Fitting a minibinder to a strand edge on a bacterial universal stress protein

The site on this universal stress protein poses a mixed chemical problem. A β-strand offers backbone groups for hydrogen bonding, hydrophobic side chains lie beside it, and a neighbouring helix carries both acidic and basic residues. A partner has to cover the greasy surface without stranding polar groups away from water. All structures and binding outcomes here are computed by a predictive model, not measured.

Target sequence: MFSHILIPTDGSRASEKAVRAGLDFARETGAKVTAYYAVSPRSHRVYGEGYQFPSGGDAGKEFARRAQKADAKYMLKIARAARDAGVAFDSVISESSPAKGIVEAAKRRDCDIIFMGTRALGGVSKLVRGSVTDQVLRGSKIPVLVYRD

Starting binder, 94 residues: MKKEEIAEELLEKFLEEGVFLPPAGPDVYILKLPKGREKSKESLKELEEFLKVFVKILKREYGKTYKKYLSKEQYKKAIEIFEEIIKLLKELKK

At the start, the binder's first strand pairs with target Val144 and Val146, while its second helix lies across target Phe2 and Phe25 and reaches target Asp24 and Glu28. Each trial makes one or more swaps in the binder and is compared with the reference, the best design so far.

Trial 1 swaps tyrosine 29 to glycine and leucine 31 to aspartate, both in the binder's strand. Tyr29 rests against target Phe115, Leu145 and Tyr147, while Leu31 skims target Ile113 and Pro143 to Leu145. The predicted outcome is a large loss of binding. The model cannot place the variant reliably. Glycine removes the ring and loosens the strand, and aspartate brings charge to a hydrophobic surface, so either could be responsible.

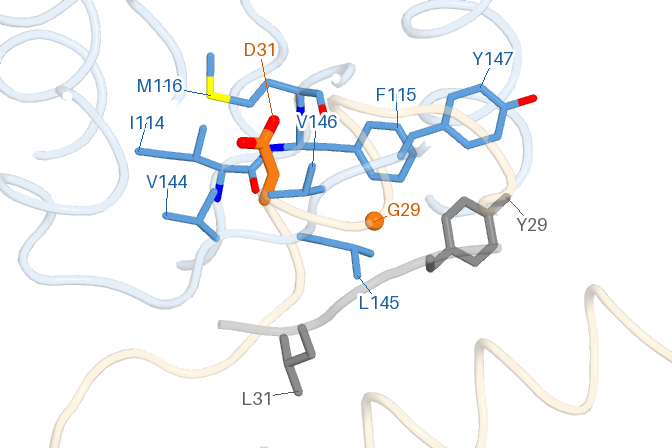
Tyrosine 29 to glycine and leucine 31 to aspartate, laid onto the earlier pose near target Phe115, Leu145 and Tyr147, with old side chains gray, new ones orange and target residues blue. Throughout, dashed lines are the polar contacts of just the one model drawn; a bond that most other predictions lack is treated as absent in the text.

Trial 2 swaps lysine 32 to glutamine and glutamate 49 to alanine. In the strand, Lys32 touches target Leu137 and forms a backbone hydrogen bond with target Val144; in the second helix, Glu49 meets target Met1 and Phe2. In this model, the pair appears to leave the binder better at binding, and it becomes the reference. Gln32 keeps the lysine's contacts, Ala49 retains target Phe2, and binder Glu46 gains target Pro143. Both swaps remove charge beside nonpolar groups, which may make burial cheaper, though neither is tested alone.

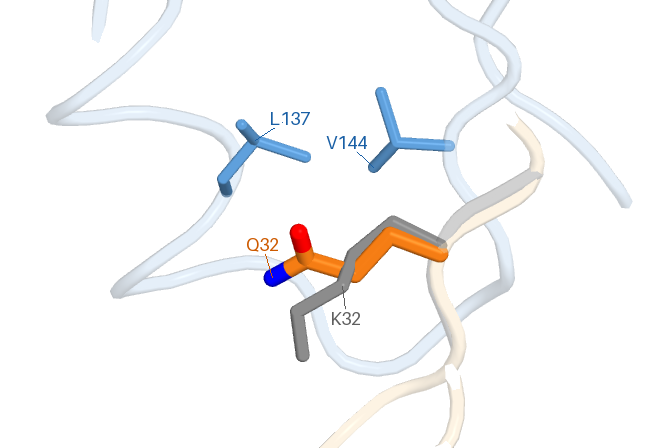
Lysine 32 to glutamine, with target Leu137 and Val144.

Trial 3 swaps aspartate 27 to glutamate and leucine 31 to arginine. Asp27, in the loop before the strand, grazes target Arg148, and Leu31 still skims the patch around target Ile113. The variant is predicted to be far less able to bind, and no dependable arrangement emerges. As in trial 1, a charge at position 31 is a plausible cause, but again it comes with another swap.

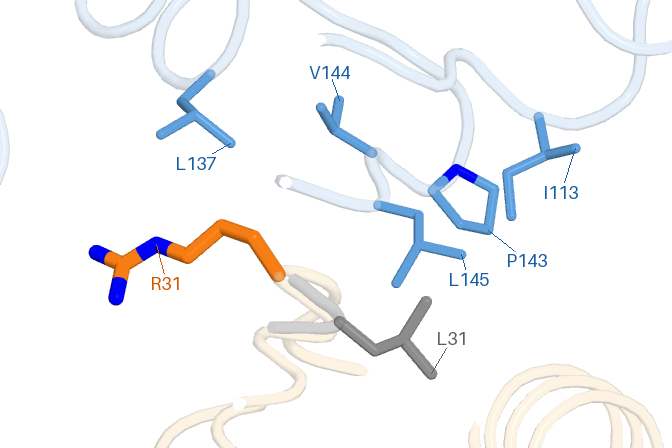
Leucine 31 to arginine, laid onto the earlier pose near target Ile113, Pro143 and Leu145.

Trial 4 swaps isoleucine 30 to alanine and alanine 49 to methionine. Ile30 pairs its backbone with target Val146 and leans against target Arg148; Ala49 touches target Phe2. Against the reference, predicted binding is worse. Ala30 keeps the backbone bond but loses the arginine, while Met49 adds target Thr29. Alanine favors a strand less than isoleucine does, which may matter, or methionine may fit poorly despite its reach.

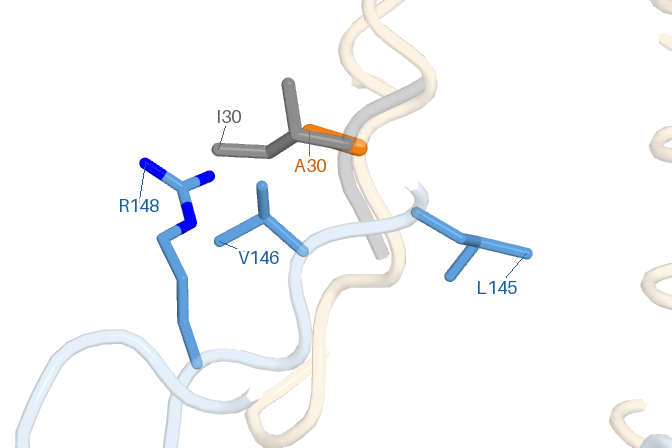
Isoleucine 30 to alanine, with target Leu145, Val146 and Arg148.

Trial 5 swaps proline 34 to glutamate and glutamate 42 to methionine. Pro34, just past the strand, nestles against the target loop of Lys141, Ile142 and Pro143. Glu42, in the second helix, has no lasting hold on the target. The computed outcome is a large loss of binding, with no trustworthy pose. Losing the compact, rigid proline is the likelier cause, since only that swap alters an existing contact.

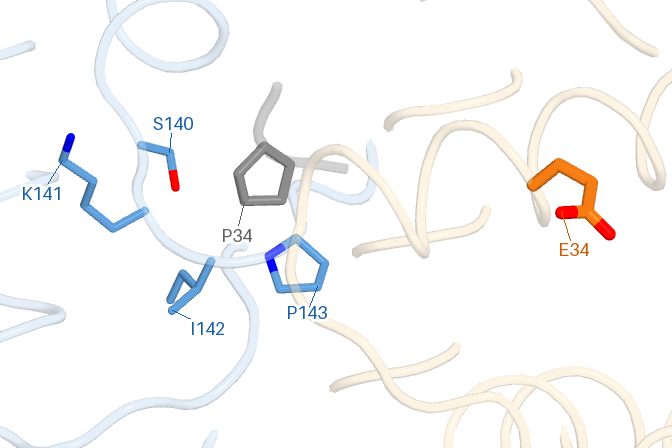
Proline 34 to glutamate, laid onto the earlier pose beside target Lys141, Ile142 and Pro143.

Trial 6 swaps phenylalanine 54 to methionine, at a second-helix position that does not consistently touch the target. In this model, the swap appears to improve binding, and it is carried forward. Met54 does not engage the target either, and binder Ile57 loses target Phe25. The contacts do not explain the gain; a flexible side chain may let the helix settle differently.

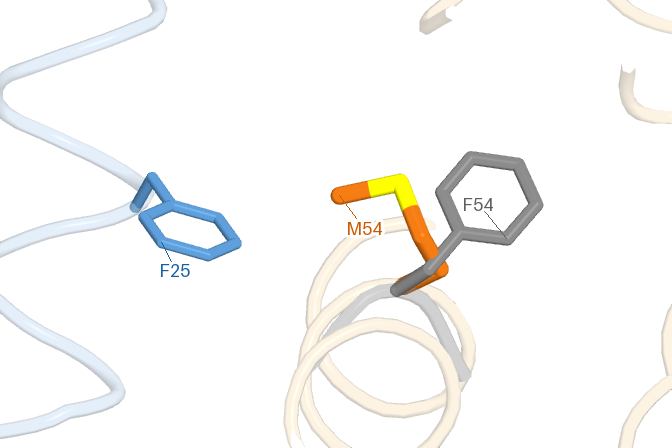
Phenylalanine 54 to methionine, with target Phe25.

Trial 7 swaps tyrosine 29 to phenylalanine and leucine 31 to phenylalanine. Tyr29 sits against target Phe115, Leu145 and Tyr147, and Leu31 brushes target Ile113, Pro143 and Val144. This variant is expected to be less able to bind. Phe29 keeps the tyrosine's partners and adds target Ala21, and Phe31 presses against target Phe2, Ile113 and Pro143, but binder Leu33 loses that proline. The missing hydroxyl or crowding by the new ring could outweigh the extra hydrophobic contact.

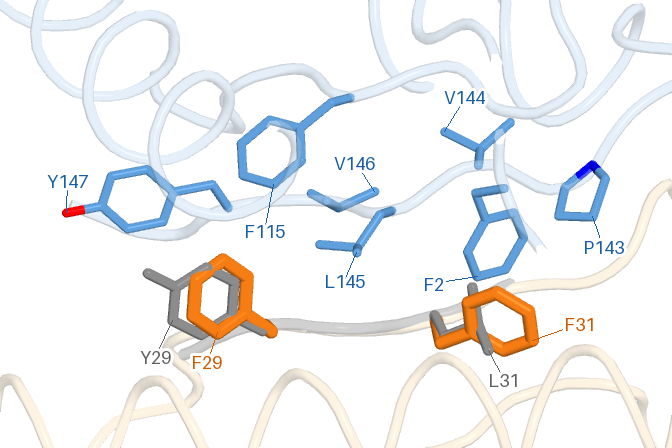
Tyrosine 29 and leucine 31 each to phenylalanine, with target Phe2, Phe115, Pro143, Leu145 and Tyr147.

Trial 8 swaps arginine 37 to alanine, glutamate 46 to tyrosine and isoleucine 57 to leucine. Arg37, in a loop, grazes target Pro143. Along the second helix, Glu46 touches target Met1 and Phe2, and Ile57 touches target Glu28. Predicted binding is about level with the reference, which stays. Ala37 is out of contact, Tyr46 meets target Phe2 and Pro143 and hydrogen bonds to the backbone of target Asp112, and Leu57 adds target Asp24. Binder Phe50 gains target Phe2, but binder Tyr29 loses target Leu145 and binder Arg60 loses its salt bridge to target Asp24. Gains and losses may cancel.

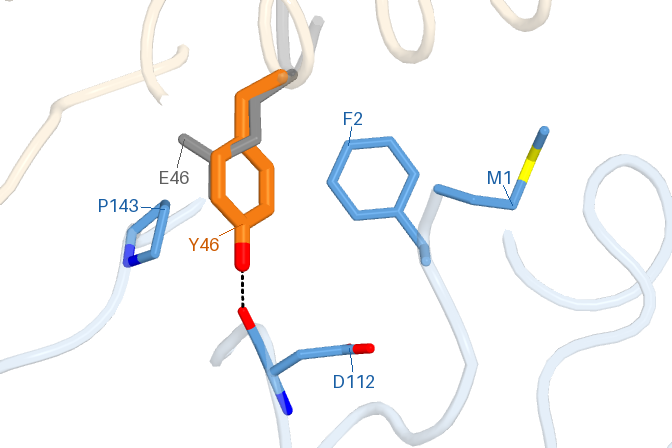
Glutamate 46 to tyrosine, with target Met1, Phe2, Asp112 and Pro143.

Trial 9 swaps phenylalanine 20 to valine and threonine 65 to lysine, both in loops, and tyrosine 75 to leucine in the third helix. None of the old residues maintains contact with the target. The predicted outcome is a gain in binding, and all three swaps enter the reference. The new residues also stay clear, and binder Leu33 loses target Pro143. Contacts offer no explanation, so the effect may act through the binder's own fold.

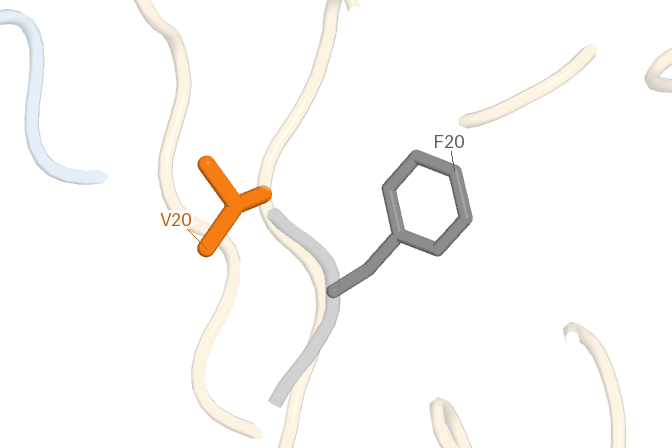
Phenylalanine 20 to valine, with no target residue near enough to draw.

Trial 10 swaps isoleucine 30 to valine, at the strand position whose backbone bonds to target Val146. In this model, the binder appears no better or worse at binding, and the reference stands. Val30 keeps the bond and touches target Leu127, while binder Phe50 gains target Phe2. Valine is also β-branched, which probably preserves the strand here.

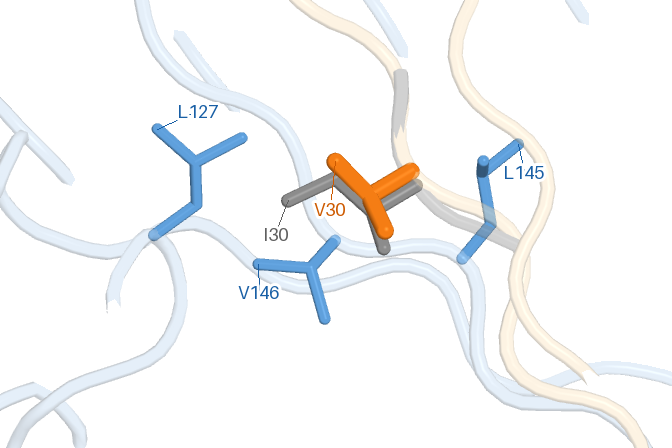
Isoleucine 30 to valine, with target Leu127, Leu145 and Val146.

Trial 11 swaps isoleucine 30 to valine together with proline 34 to tryptophan. Ile30 pairs with target Val146, and Pro34 fits against target Lys141 to Pro143. The variant is predicted to be far less able to bind. Val30 keeps its bond and touches target Leu121, but Trp34 finds no stable contact. Binder Ala49 loses target Phe2, though binder Ile57 gains target Glu28. Because valine alone is neutral on this same reference, the loss points to tryptophan. As with glutamate, a larger residue apparently cannot reproduce proline's shape and backbone constraint.

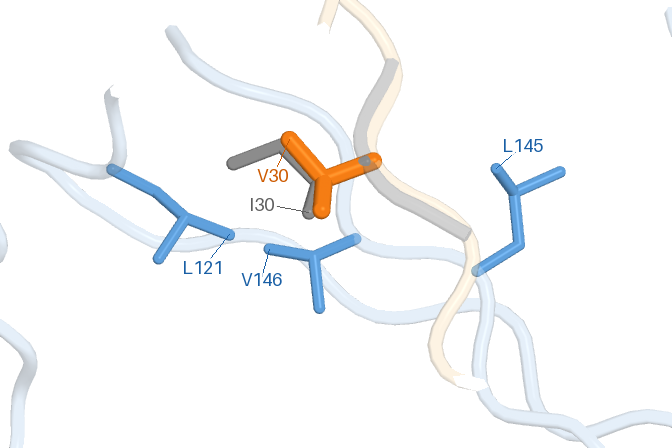
Isoleucine 30 to valine, with target Leu121, Leu145 and Val146.

Trial 12 swaps aspartate 27 to alanine. In the current reference, this loop aspartate lies against target Tyr147 and hydrogen bonds to it. Predicted binding is better than the reference, and the swap is kept. Ala27 only grazes target Arg148, but binder Val28 now rests on target Tyr147 and binder Phe50 gains target Phe2. The hydrogen bond may not repay the cost of taking a carboxylate out of water, and valine offers the ring a nonpolar partner instead.

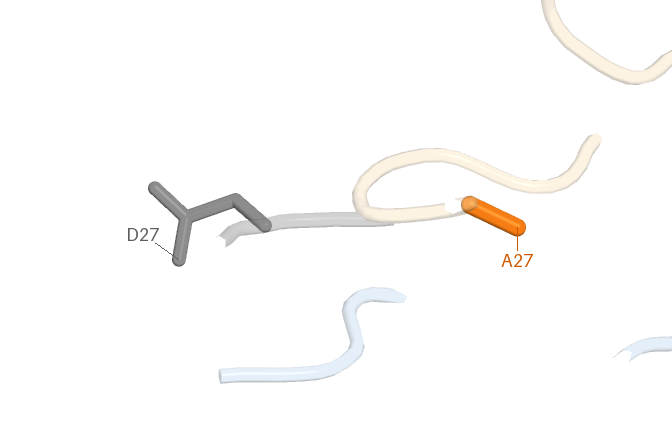
Aspartate 27 to alanine, with the old binder laid onto the new pose and no target residue near enough to draw.

Trial 13 swaps tyrosine 29 to phenylalanine and valine 53 to threonine. Tyr29 covers target Phe115, Leu145 and Tyr147, and Val53, in the second helix, touches target Phe25 and Thr29. The computed outcome is a large loss of binding. Both new residues keep those partners. Binder Ile57 gains target Phe25 and Glu28, and the salt bridge to target Asp24 passes from binder Arg60 to Lys65, while binder Arg37 loses a hydrogen bond to the backbone of target Lys141. Threonine may bury a hydroxyl unfavorably, but Phe29 has now appeared in two losing variants, so the blame cannot be divided.

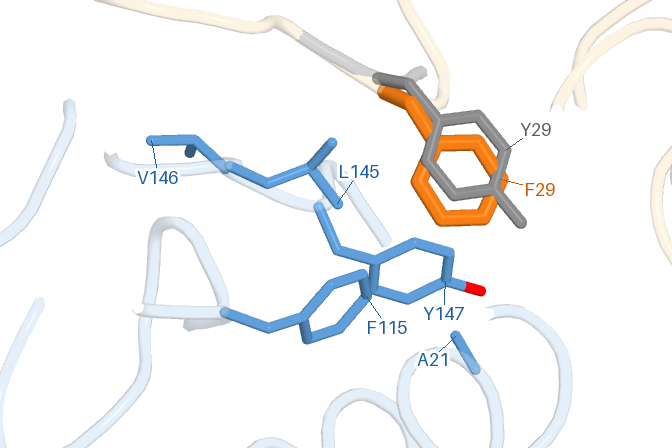
Tyrosine 29 to phenylalanine, with target Ala21, Phe115, Leu145 and Tyr147.

Trial 14 swaps isoleucine 30 to valine again, now alongside Ala27, with Ile30 still paired to target Val146. In this model, the swap appears to leave the binder worse at binding. The backbone bond survives, and the contacts give no reason for the drop. Set beside trial 10, this suggests that tolerance for valine depends on the surrounding sequence.

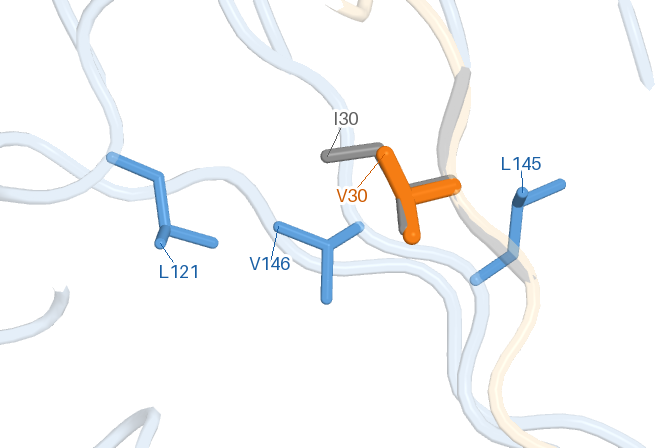
Isoleucine 30 to valine, with target Leu121, Leu145 and Val146.

Trial 15 swaps isoleucine 30 to valine and glutamate 61 to asparagine. Ile30 bonds to target Val146, while Glu61, in the second helix, has no persistent partner on the target. The variant is expected to be less able to bind. Val30 keeps the bond and Asn61 stays out of contact. Binder Lys56 gains a hydrogen bond to the backbone of target Glu28, and binder Arg60 loses its salt bridge to target Asp24. Valine alone already gives a predicted loss, and asparagine does not rescue it.

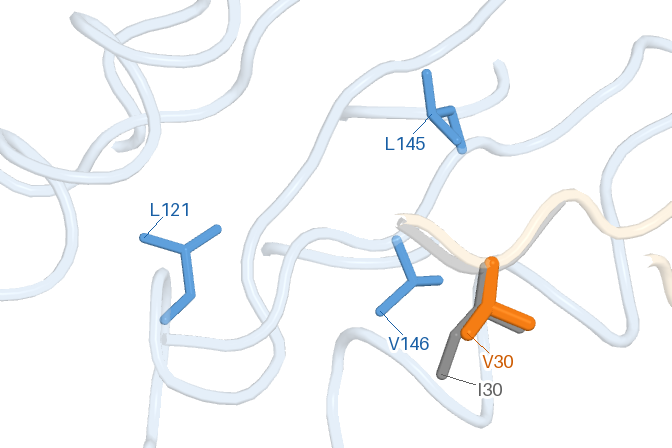
Isoleucine 30 to valine, with target Leu121, Leu145 and Val146.

The best design overall comes from trial 12, with a confidently modelled interface and far better predicted binding than the start. It carries Val20, Ala27, Gln32, Ala49, Met54, Lys65 and Leu75.

Final binder: MKKEEIAEELLEKFLEEGVVLPPAGPAVYILQLPKGREKSKESLKELEAFLKVMVKILKREYGKKYKKYLSKEQLKKAIEIFEEIIKLLKELKK

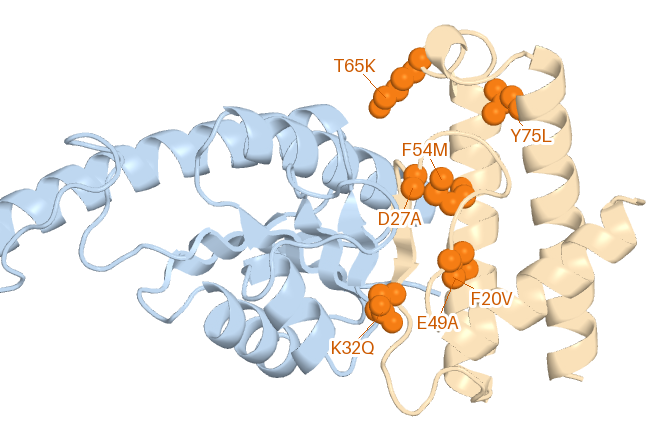
The final complex, with the target pale blue, the binder pale orange and side chains that differ from the start as orange spheres.

For this target, the predictions favor a binder strand whose residues 28, 30 and 32 pair with the backbones of target Arg148, Val146 and Val144. They favor tyrosine at 29 over target Phe115, Leu145 and Tyr147, isoleucine at 30, leucine at 31, and proline at 34 against the target loop. Alanine is preferred to aspartate at 27, and neutral Gln32 and Ala49 are favored as a pair. On the helix, the best model covers target Phe25 with hydrophobic Phe50 and Val53, and uses Arg60 to bridge target Asp24 and Glu28, although those positions are little tested. The predictions discourage replacing Pro34 or shortening Ile30 and, on the evidence of combined swaps, altering Tyr29, putting charge or a ring at 31, or making 53 polar. Added contacts do not guarantee a predicted gain, and some gains come from positions that stay clear of the target.